Student: The target is an aegerolysin family protein from Tenacibaculum ovolyticum: MSENVKSIINVDNQTNAYAIASPNSTNIDYGKIEEGPYSIPPKTRQLGIKSQGAKGSATGTDLTQTWVMSDGGEIKIYIDAPYSKDNKSSLKENTTKYEVTQTLLDKHGNAVVDLIIKKK

The starting binder is a nanobody: QVQLQESGGGLVQPGGSLRLSCAASGTIEDIIKLGWYRQAPGKERELVASIRSDGSAYYAESVEGRFTISRDNVKNTLYLQMNSLKPEDTAMYYCRDRFDDSWGQGTQVTVSS

The two are predicted to dock like this:
Amino acid sequence: MSENVKSIINVDNQTNAYAIASPNSTNIDYGKIEEGPYSIPPKTRQLGIKSQGAKGSATGTDLTQTWVMSDGGEIKIYIDAPYSKDNKSSLKENTTKYEVTQTLLDKHGNAVVDLIIKKK
Amino acid sequence: QVQLQESGGGLVQPGGSLRLSCAASGTIEDIIKLGWYRQAPGKERELVASIRSDGSAYYAESVEGRFTISRDNVKNTLYLQMNSLKPEDTAMYYCRDRFDDSWGQGTQVTVSS
């Protein structure tokens, strides 16, 4: 039986503002939410959201999630754990007060992204 | 930023086929999460099919086995081949990059005798 692969977004909010999980912004084509989405308090590093693939499935799991910052800007992150192929992630953001970066930690298996939010 | 334009809709009889096209203004190969949605009058938009960058596809249960999503990276085009069309497939069809949240004007598919 195949292992359930996961897509995991950790959020390191180094700012004085909340990163608010946007309501109804979680999109998953493959798999389901395991945990989250969470709003991330100021000066906090924690799990943002995790999805898991269906048990016994070789399709893996994907995840798109949006956080909103105090300037009304959106931070949208996509992560994909396709089971037998390379993991992928993408970041799109339009904040004006913040520097946002992401790092995909694992090429294969569970896809883990560190999302870092800093004040400019 | 990629812009998407739908075409290929029309009026067909039940059991017929159509191929929808979605032309991209940018490099479609770089679009990670492409999909086709549809909206019937008075209903919410629903995901019909999506395709990953590796070519693997998801289909809504109502269309599985009848519809095929594909892309042509050379022509920068996403396709939806719709076979064995039913009256309940009547809807406005949209292509979308789910990461960019852009919607086109759509293309109407009407299945009627």

How does it sit on the target?

Tutor: The structures and effects on binding here are a prediction model's plausible guesses, not measurements. Numbering runs sequentially along each chain, without an antibody scheme.

The nanobody lies across several strands and their adjoining loops. In CDR1, I32 and K33 rest on target Y78, and K33 forms salt bridges with target D29 and D62. In CDR2, R52 pairs with target D80. In CDR3, R98 meets target N27 and D29, F99 covers the strands around target Y78 and S90, and D100 and D101 pair with target K92 and K76, respectively.

Student: What happens with K33R, at the lysine that contacts target D29, D62 and Y78?

Tutor: The calculation disfavors it and finds no reliable placement for the variant. The charge is unchanged, so the bulkier arginine may fit poorly among its present neighbors.

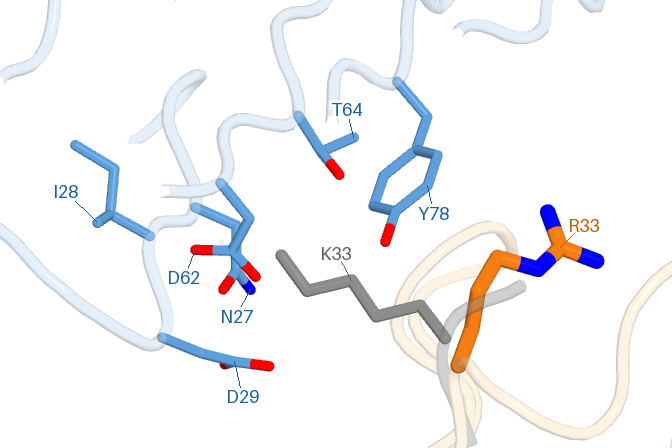
K33R near target D29, D62 and Y78, with the old side chain gray, the new one orange and target residues blue. In every panel, a dashed line is a polar contact in that particular model; the description keeps to bonds found in a majority of the models.

Student: Binder R52 pairs with target D80, lies against Y30 and P82, and hydrogen-bonds to the T59 backbone. What about R52Y?

Tutor: This mutation is favored and enters the parent sequence. Y52 hydrogen-bonds to target D80 and leans on K88, and the pose shifts. Binder K33 now also reaches target D80, and framework Y37 hydrogen-bonds to target D29, while binder S50, S53 and D54 lose earlier contacts. A neutral ring probably suits a spot between an acid and a lysine.

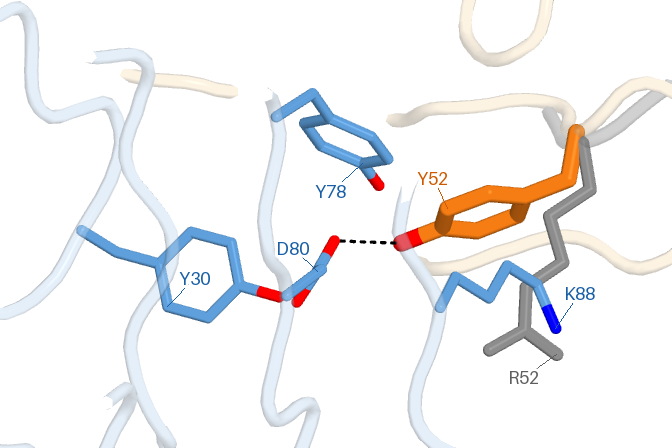
R52Y near target Y30, D80 and K88, with the old binder laid onto the new pose.

Student: And R98W? That arginine now hydrogen-bonds to target N27, pairs with D29 and D62, and lies against T64 and Y78.

Tutor: It is strongly disfavored, and no dependable pose emerges. Tryptophan offers plenty of surface but presumably cannot replace a positive charge beside those aspartates.

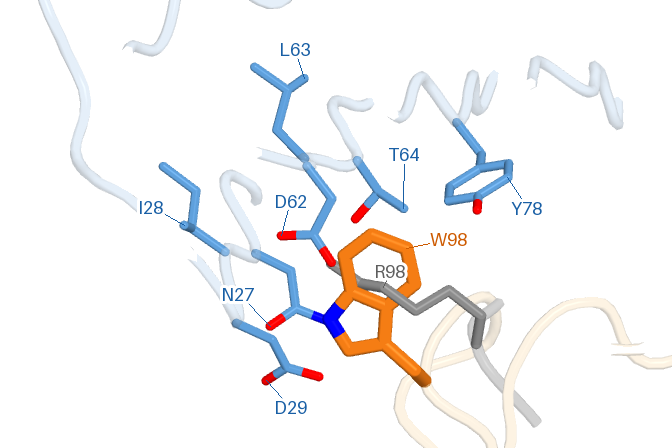
R98W among target N27, D29, D62 and Y78.

Student: How do D54G and D97N fare together? Binder D54 pairs with target K88, while binder D97 has no lasting target contact.

Tutor: The calculation strongly disfavors the pair and cannot place the variant with confidence. Glycine removes a salt bridge and may loosen CDR2, while asparagine could disturb CDR3 internally. Their effects cannot be separated.

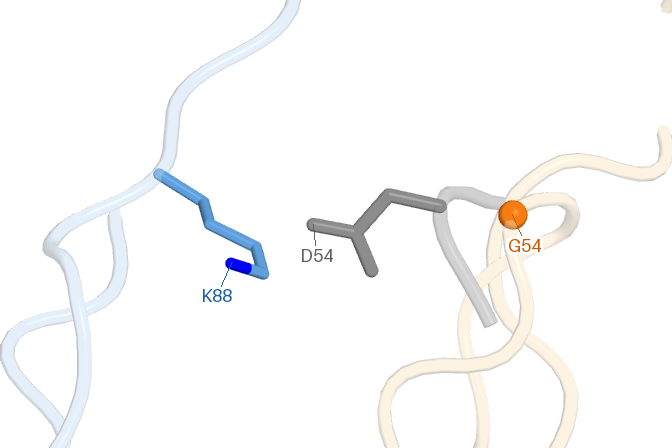
D54G near target K88, with the variant laid onto the earlier design's pose.

Student: Binder F99 lies against target K76, Y78, S90 and K92, and its backbone hydrogen-bonds to K76. What does F99Y do?

Tutor: It is strongly disfavored, leaving the pose uncertain. Only a hydroxyl is added, so this spot may be a costly place to bury a polar group.

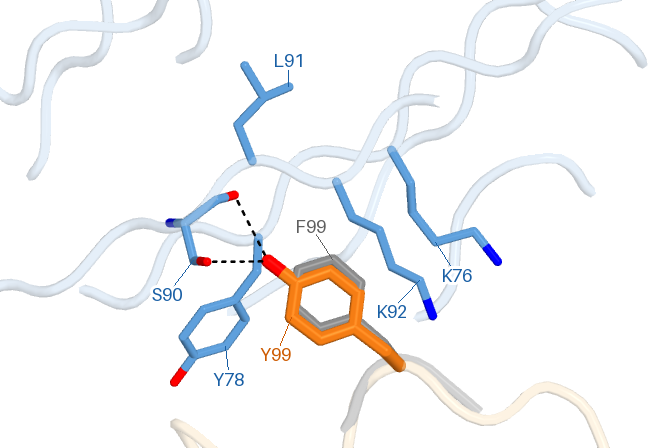
F99Y beside target K76, Y78, S90 and K92.

Student: Suppose Y52R comes with D101N. The tyrosine contacts target D80 and K88, and the aspartate pairs with target K76.

Tutor: That combination is heavily disfavored, with no convincing pose. It undoes the tyrosine substitution and removes a charge, and this variant alone cannot say which matters.

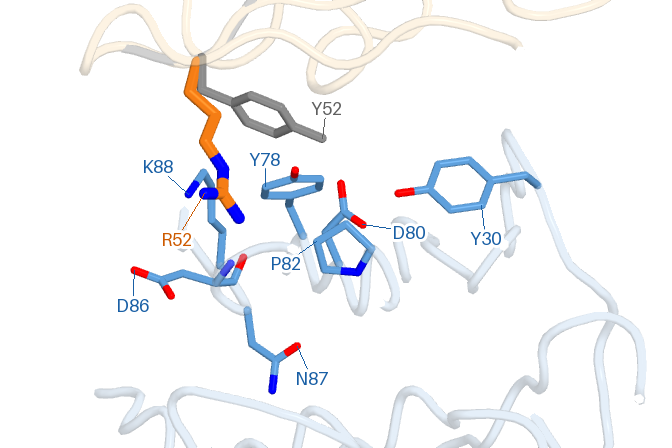
Y52R near target Y30, D80 and K88, with the variant laid onto the earlier design's pose.

Student: What about D101N alone, giving up that salt bridge to target K76?

Tutor: The calculation is essentially indifferent, so the parent sequence keeps D101. N101 only grazes target N27, and binder K33 slips off target Y78. The salt bridge seems dispensable, which points to Y52R as the main liability in the previous pair.

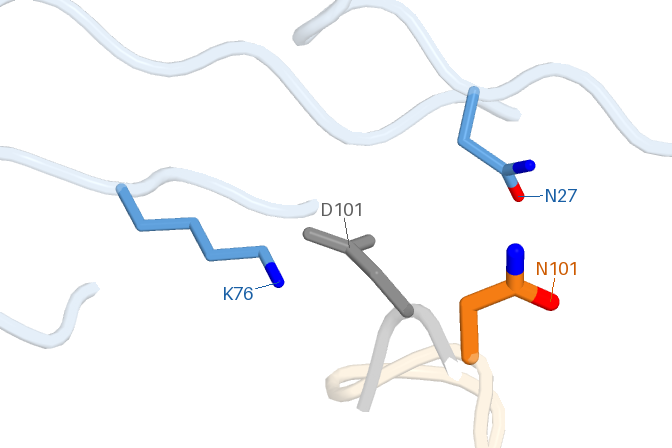
D101N near target N27 and K76.

Student: Now take K33R with A57T. Binder K33 pairs with target D29, D62 and D80 and rests on Y78, while the backbone of binder A57 hydrogen-bonds to target K85.

Tutor: The pair is favored, and both mutations join R52Y in the parent sequence. R33 keeps those salt bridges and lies against target D29, while T57 just brushes target K85. Arginine's broad charged group may span the aspartates well in the pose that came with Y52. Still, K33R alone is disfavored in the starting design and A57T is never isolated, so neither earns sole credit.

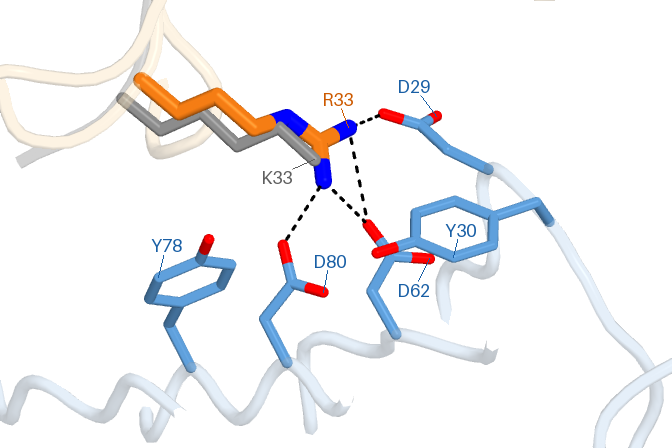
K33R among target D29, D62, Y78 and D80.

Student: Binder I32 sits on target Y78 and S90. How does I32M compare?

Tutor: The calculation strongly disfavors it. M32 still touches target Y78 but trades S90 for K88, which hardly explains so large an effect. Perhaps a compact, branched side chain seats CDR1 better than a flexible one.

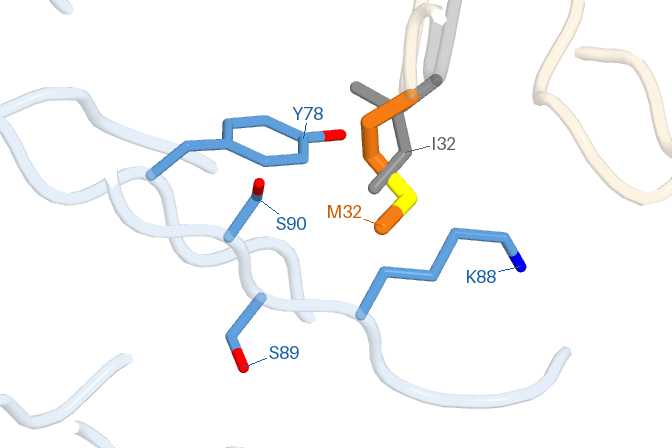
I32M beside target Y78, K88 and S90.

Student: What of Y52A, at the tyrosine that hydrogen-bonds to target D80 and lies against D80 and K88?

Tutor: It is disfavored by a wide margin. A52 still touches target K88, but the hydrogen bond is gone. Binder R33 also loses its salt bridges to target D29 and D62, and binder R96 loses its bridge to D29, although binder Y58 and F99 gain some packing. The tyrosine seems to help align the wider charged network.

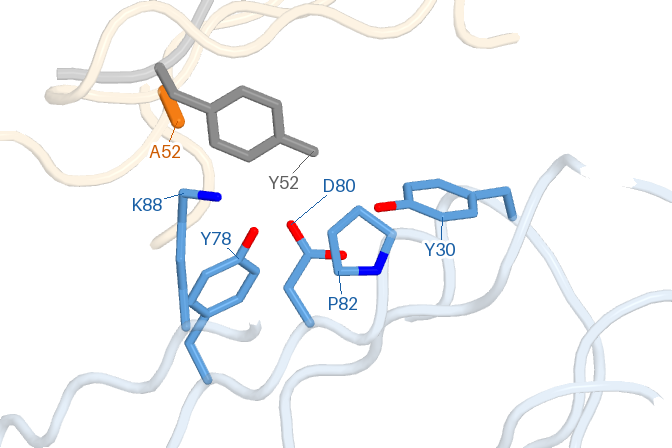
Y52A near target Y30, D80 and K88.

Student: And S56N, where the serine only skims target K85 and K88?

Tutor: It is neither favored nor disfavored, and is not carried forward. N56 makes glancing contact with target K88, suggesting a peripheral position.

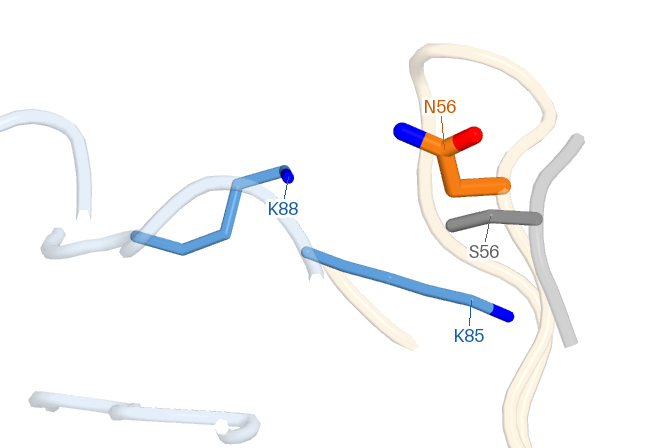
S56N near target K85 and K88.

Student: Consider Y52I with R96K. The tyrosine engages target D80 and K88, and the arginine pairs with target D29.

Tutor: This variant is strongly disfavored and has no trustworthy pose. Isoleucine lacks the ring and hydroxyl, which fits the alanine result, but the shorter lysine may contribute too.

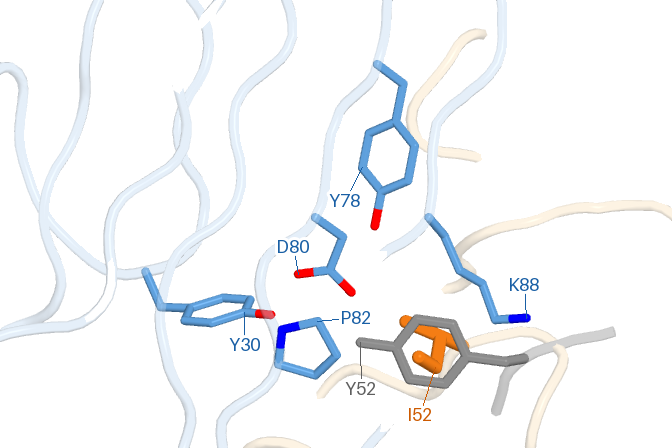
Y52I near target Y30, D80 and K88.

Student: Binder T57 has only a faint contact with target K85. What follows from T57P?

Tutor: The calculation disfavors it. P57 keeps that faint contact, and binder R33, S50 and Y58 gain contacts with target Y30, but binder D54 loses its salt bridge to target K88. Proline's constrained backbone may reshape CDR2.

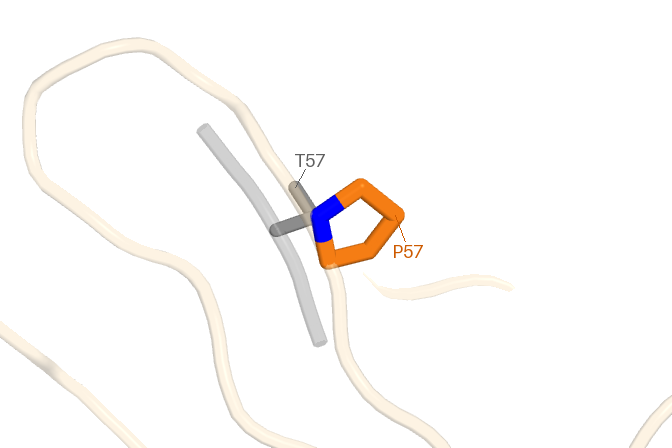
T57P, with no target residue close enough to be drawn.

Student: How does F99Y fare in the current parent sequence? The phenylalanine still touches target K76, Y78, S90 and K92.

Tutor: It is disfavored here too, though now with a defined pose. Y99 keeps those contacts and adds hydrogen bonds to target S90 and the backbone of S90 and L91. These may not repay the cost of stripping water from the hydroxyl.

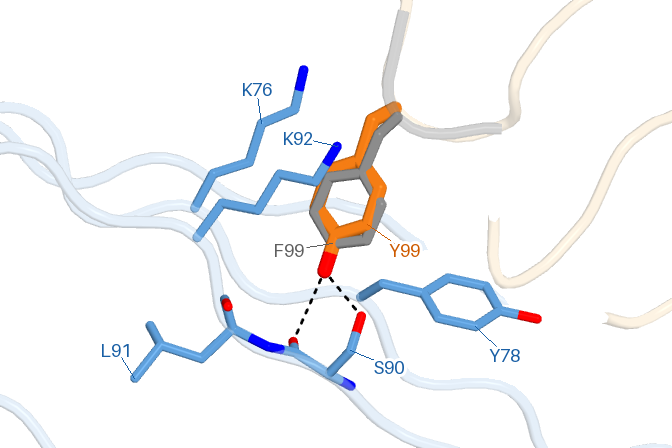
F99Y beside target Y78, S90, L91 and K92.

Student: And F99L, starting from those same phenylalanine contacts?

Tutor: Leucine is favored and becomes part of the parent sequence. L99 keeps the backbone hydrogen bond to target K76 and packs against just Y78 and K92. Elsewhere, binder R96 loses its bridge to target D29, and binder D101 approaches the like-charged target E74. The contacts do not explain the gain, though a smaller nonpolar side chain may settle in more easily.

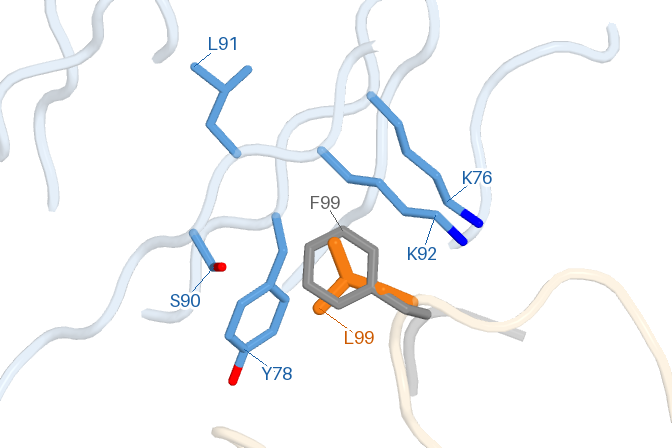
F99L beside target K76, Y78 and K92.

Student: With that leucine against target Y78 and K92 and its backbone bonded to K76, what does L99D give?

Tutor: A strongly disfavored variant whose placement is unresolved. Despite the nearby lysines, this spot probably calls for nonpolar contact with their hydrocarbon stems and the tyrosine ring.

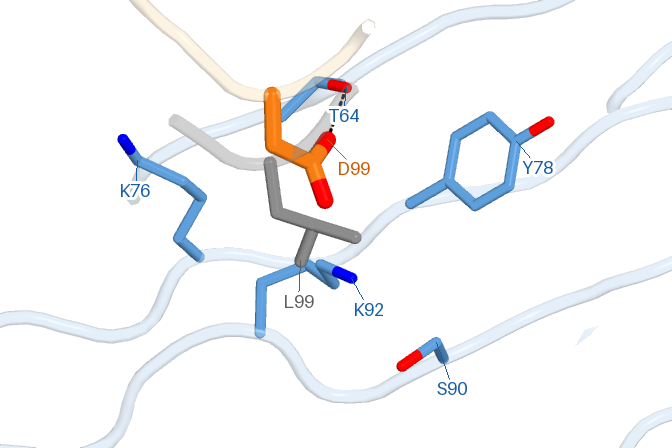
L99D near target K76, Y78 and K92.

Student: What about I32V with D100M? The isoleucine now rests on target Y78, K88 and S90, and the aspartate grazes target K76.

Tutor: Together they are disfavored. V32 keeps target Y78 and S90 but loses K88, M100 makes a backbone hydrogen bond to target K76, and binder L47 leaves target Y30. Valine may be too short, but either mutation could be responsible.

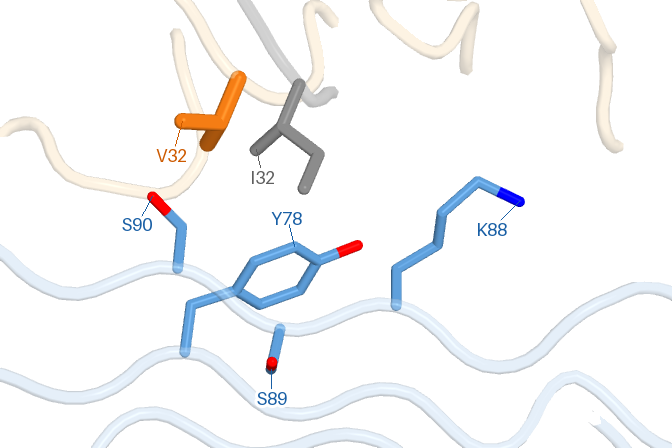
I32V beside target Y78, K88 and S90.

Student: The binder's own E29 has no persistent target contact. What does E29A change?

Tutor: The calculation rates it about level with the parent sequence, which stays as it is. A29 makes no lasting contact either, so the position probably contributes little to the interface.

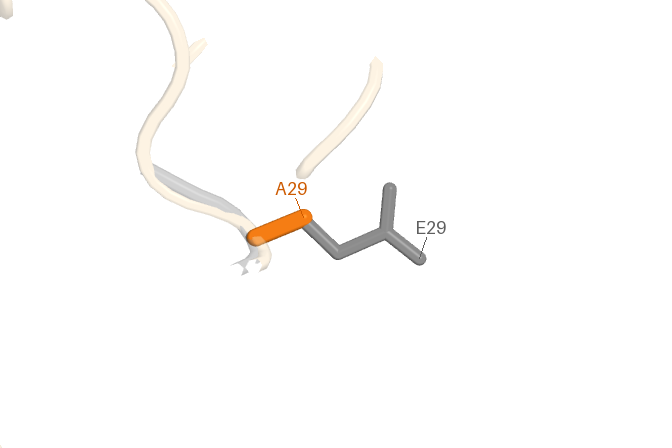
Binder E29A, with no target residue close enough to be drawn.

Student: Which design comes out best overall?

Tutor: The one carrying K33R, R52Y, A57T and F99L. It is strongly favored over the start, and its predicted interface is moderately confident: QVQLQESGGGLVQPGGSLRLSCAASGTIEDIIRLGWYRQAPGKERELVASIYSDGSTYYAESVEGRFTISRDNVKNTLYLQMNSLKPEDTAMYYCRDRLDDSWGQGTQVTVSS

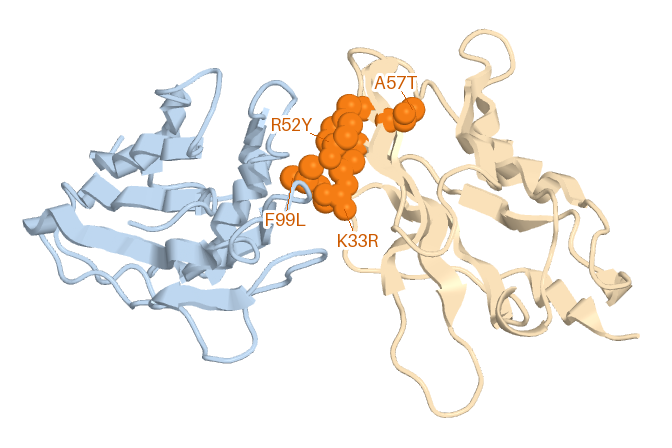
The final complex, with the target pale blue, the binder pale orange and side chains that differ from the start as orange spheres.

Student: What does this target want from a binder?

Tutor: The predictions favor positive charge against the target's acidic patch of D29, D62 and D80, supplied by binder R33 and R98, with the caveat that R33 is favored only alongside Y52 and T57. They favor tyrosine at binder position 52, which in the final model hydrogen-bonds to target Y30 and D80 and lies against K88. Around target Y78, they prefer medium-sized nonpolar side chains, with isoleucine at binder position 32 and leucine at 99. Framework Y37 and L47 add contacts at target D29, and binder D54 pairs with target K88.

Binder positions 29, 56 and 101 tolerate the single mutations tried. The predictions argue against tryptophan at 98, methionine at 32, proline at 57, loss of the tyrosine at 52, and a hydroxyl or negative charge at 99, even where the change brings extra hydrogen bonds.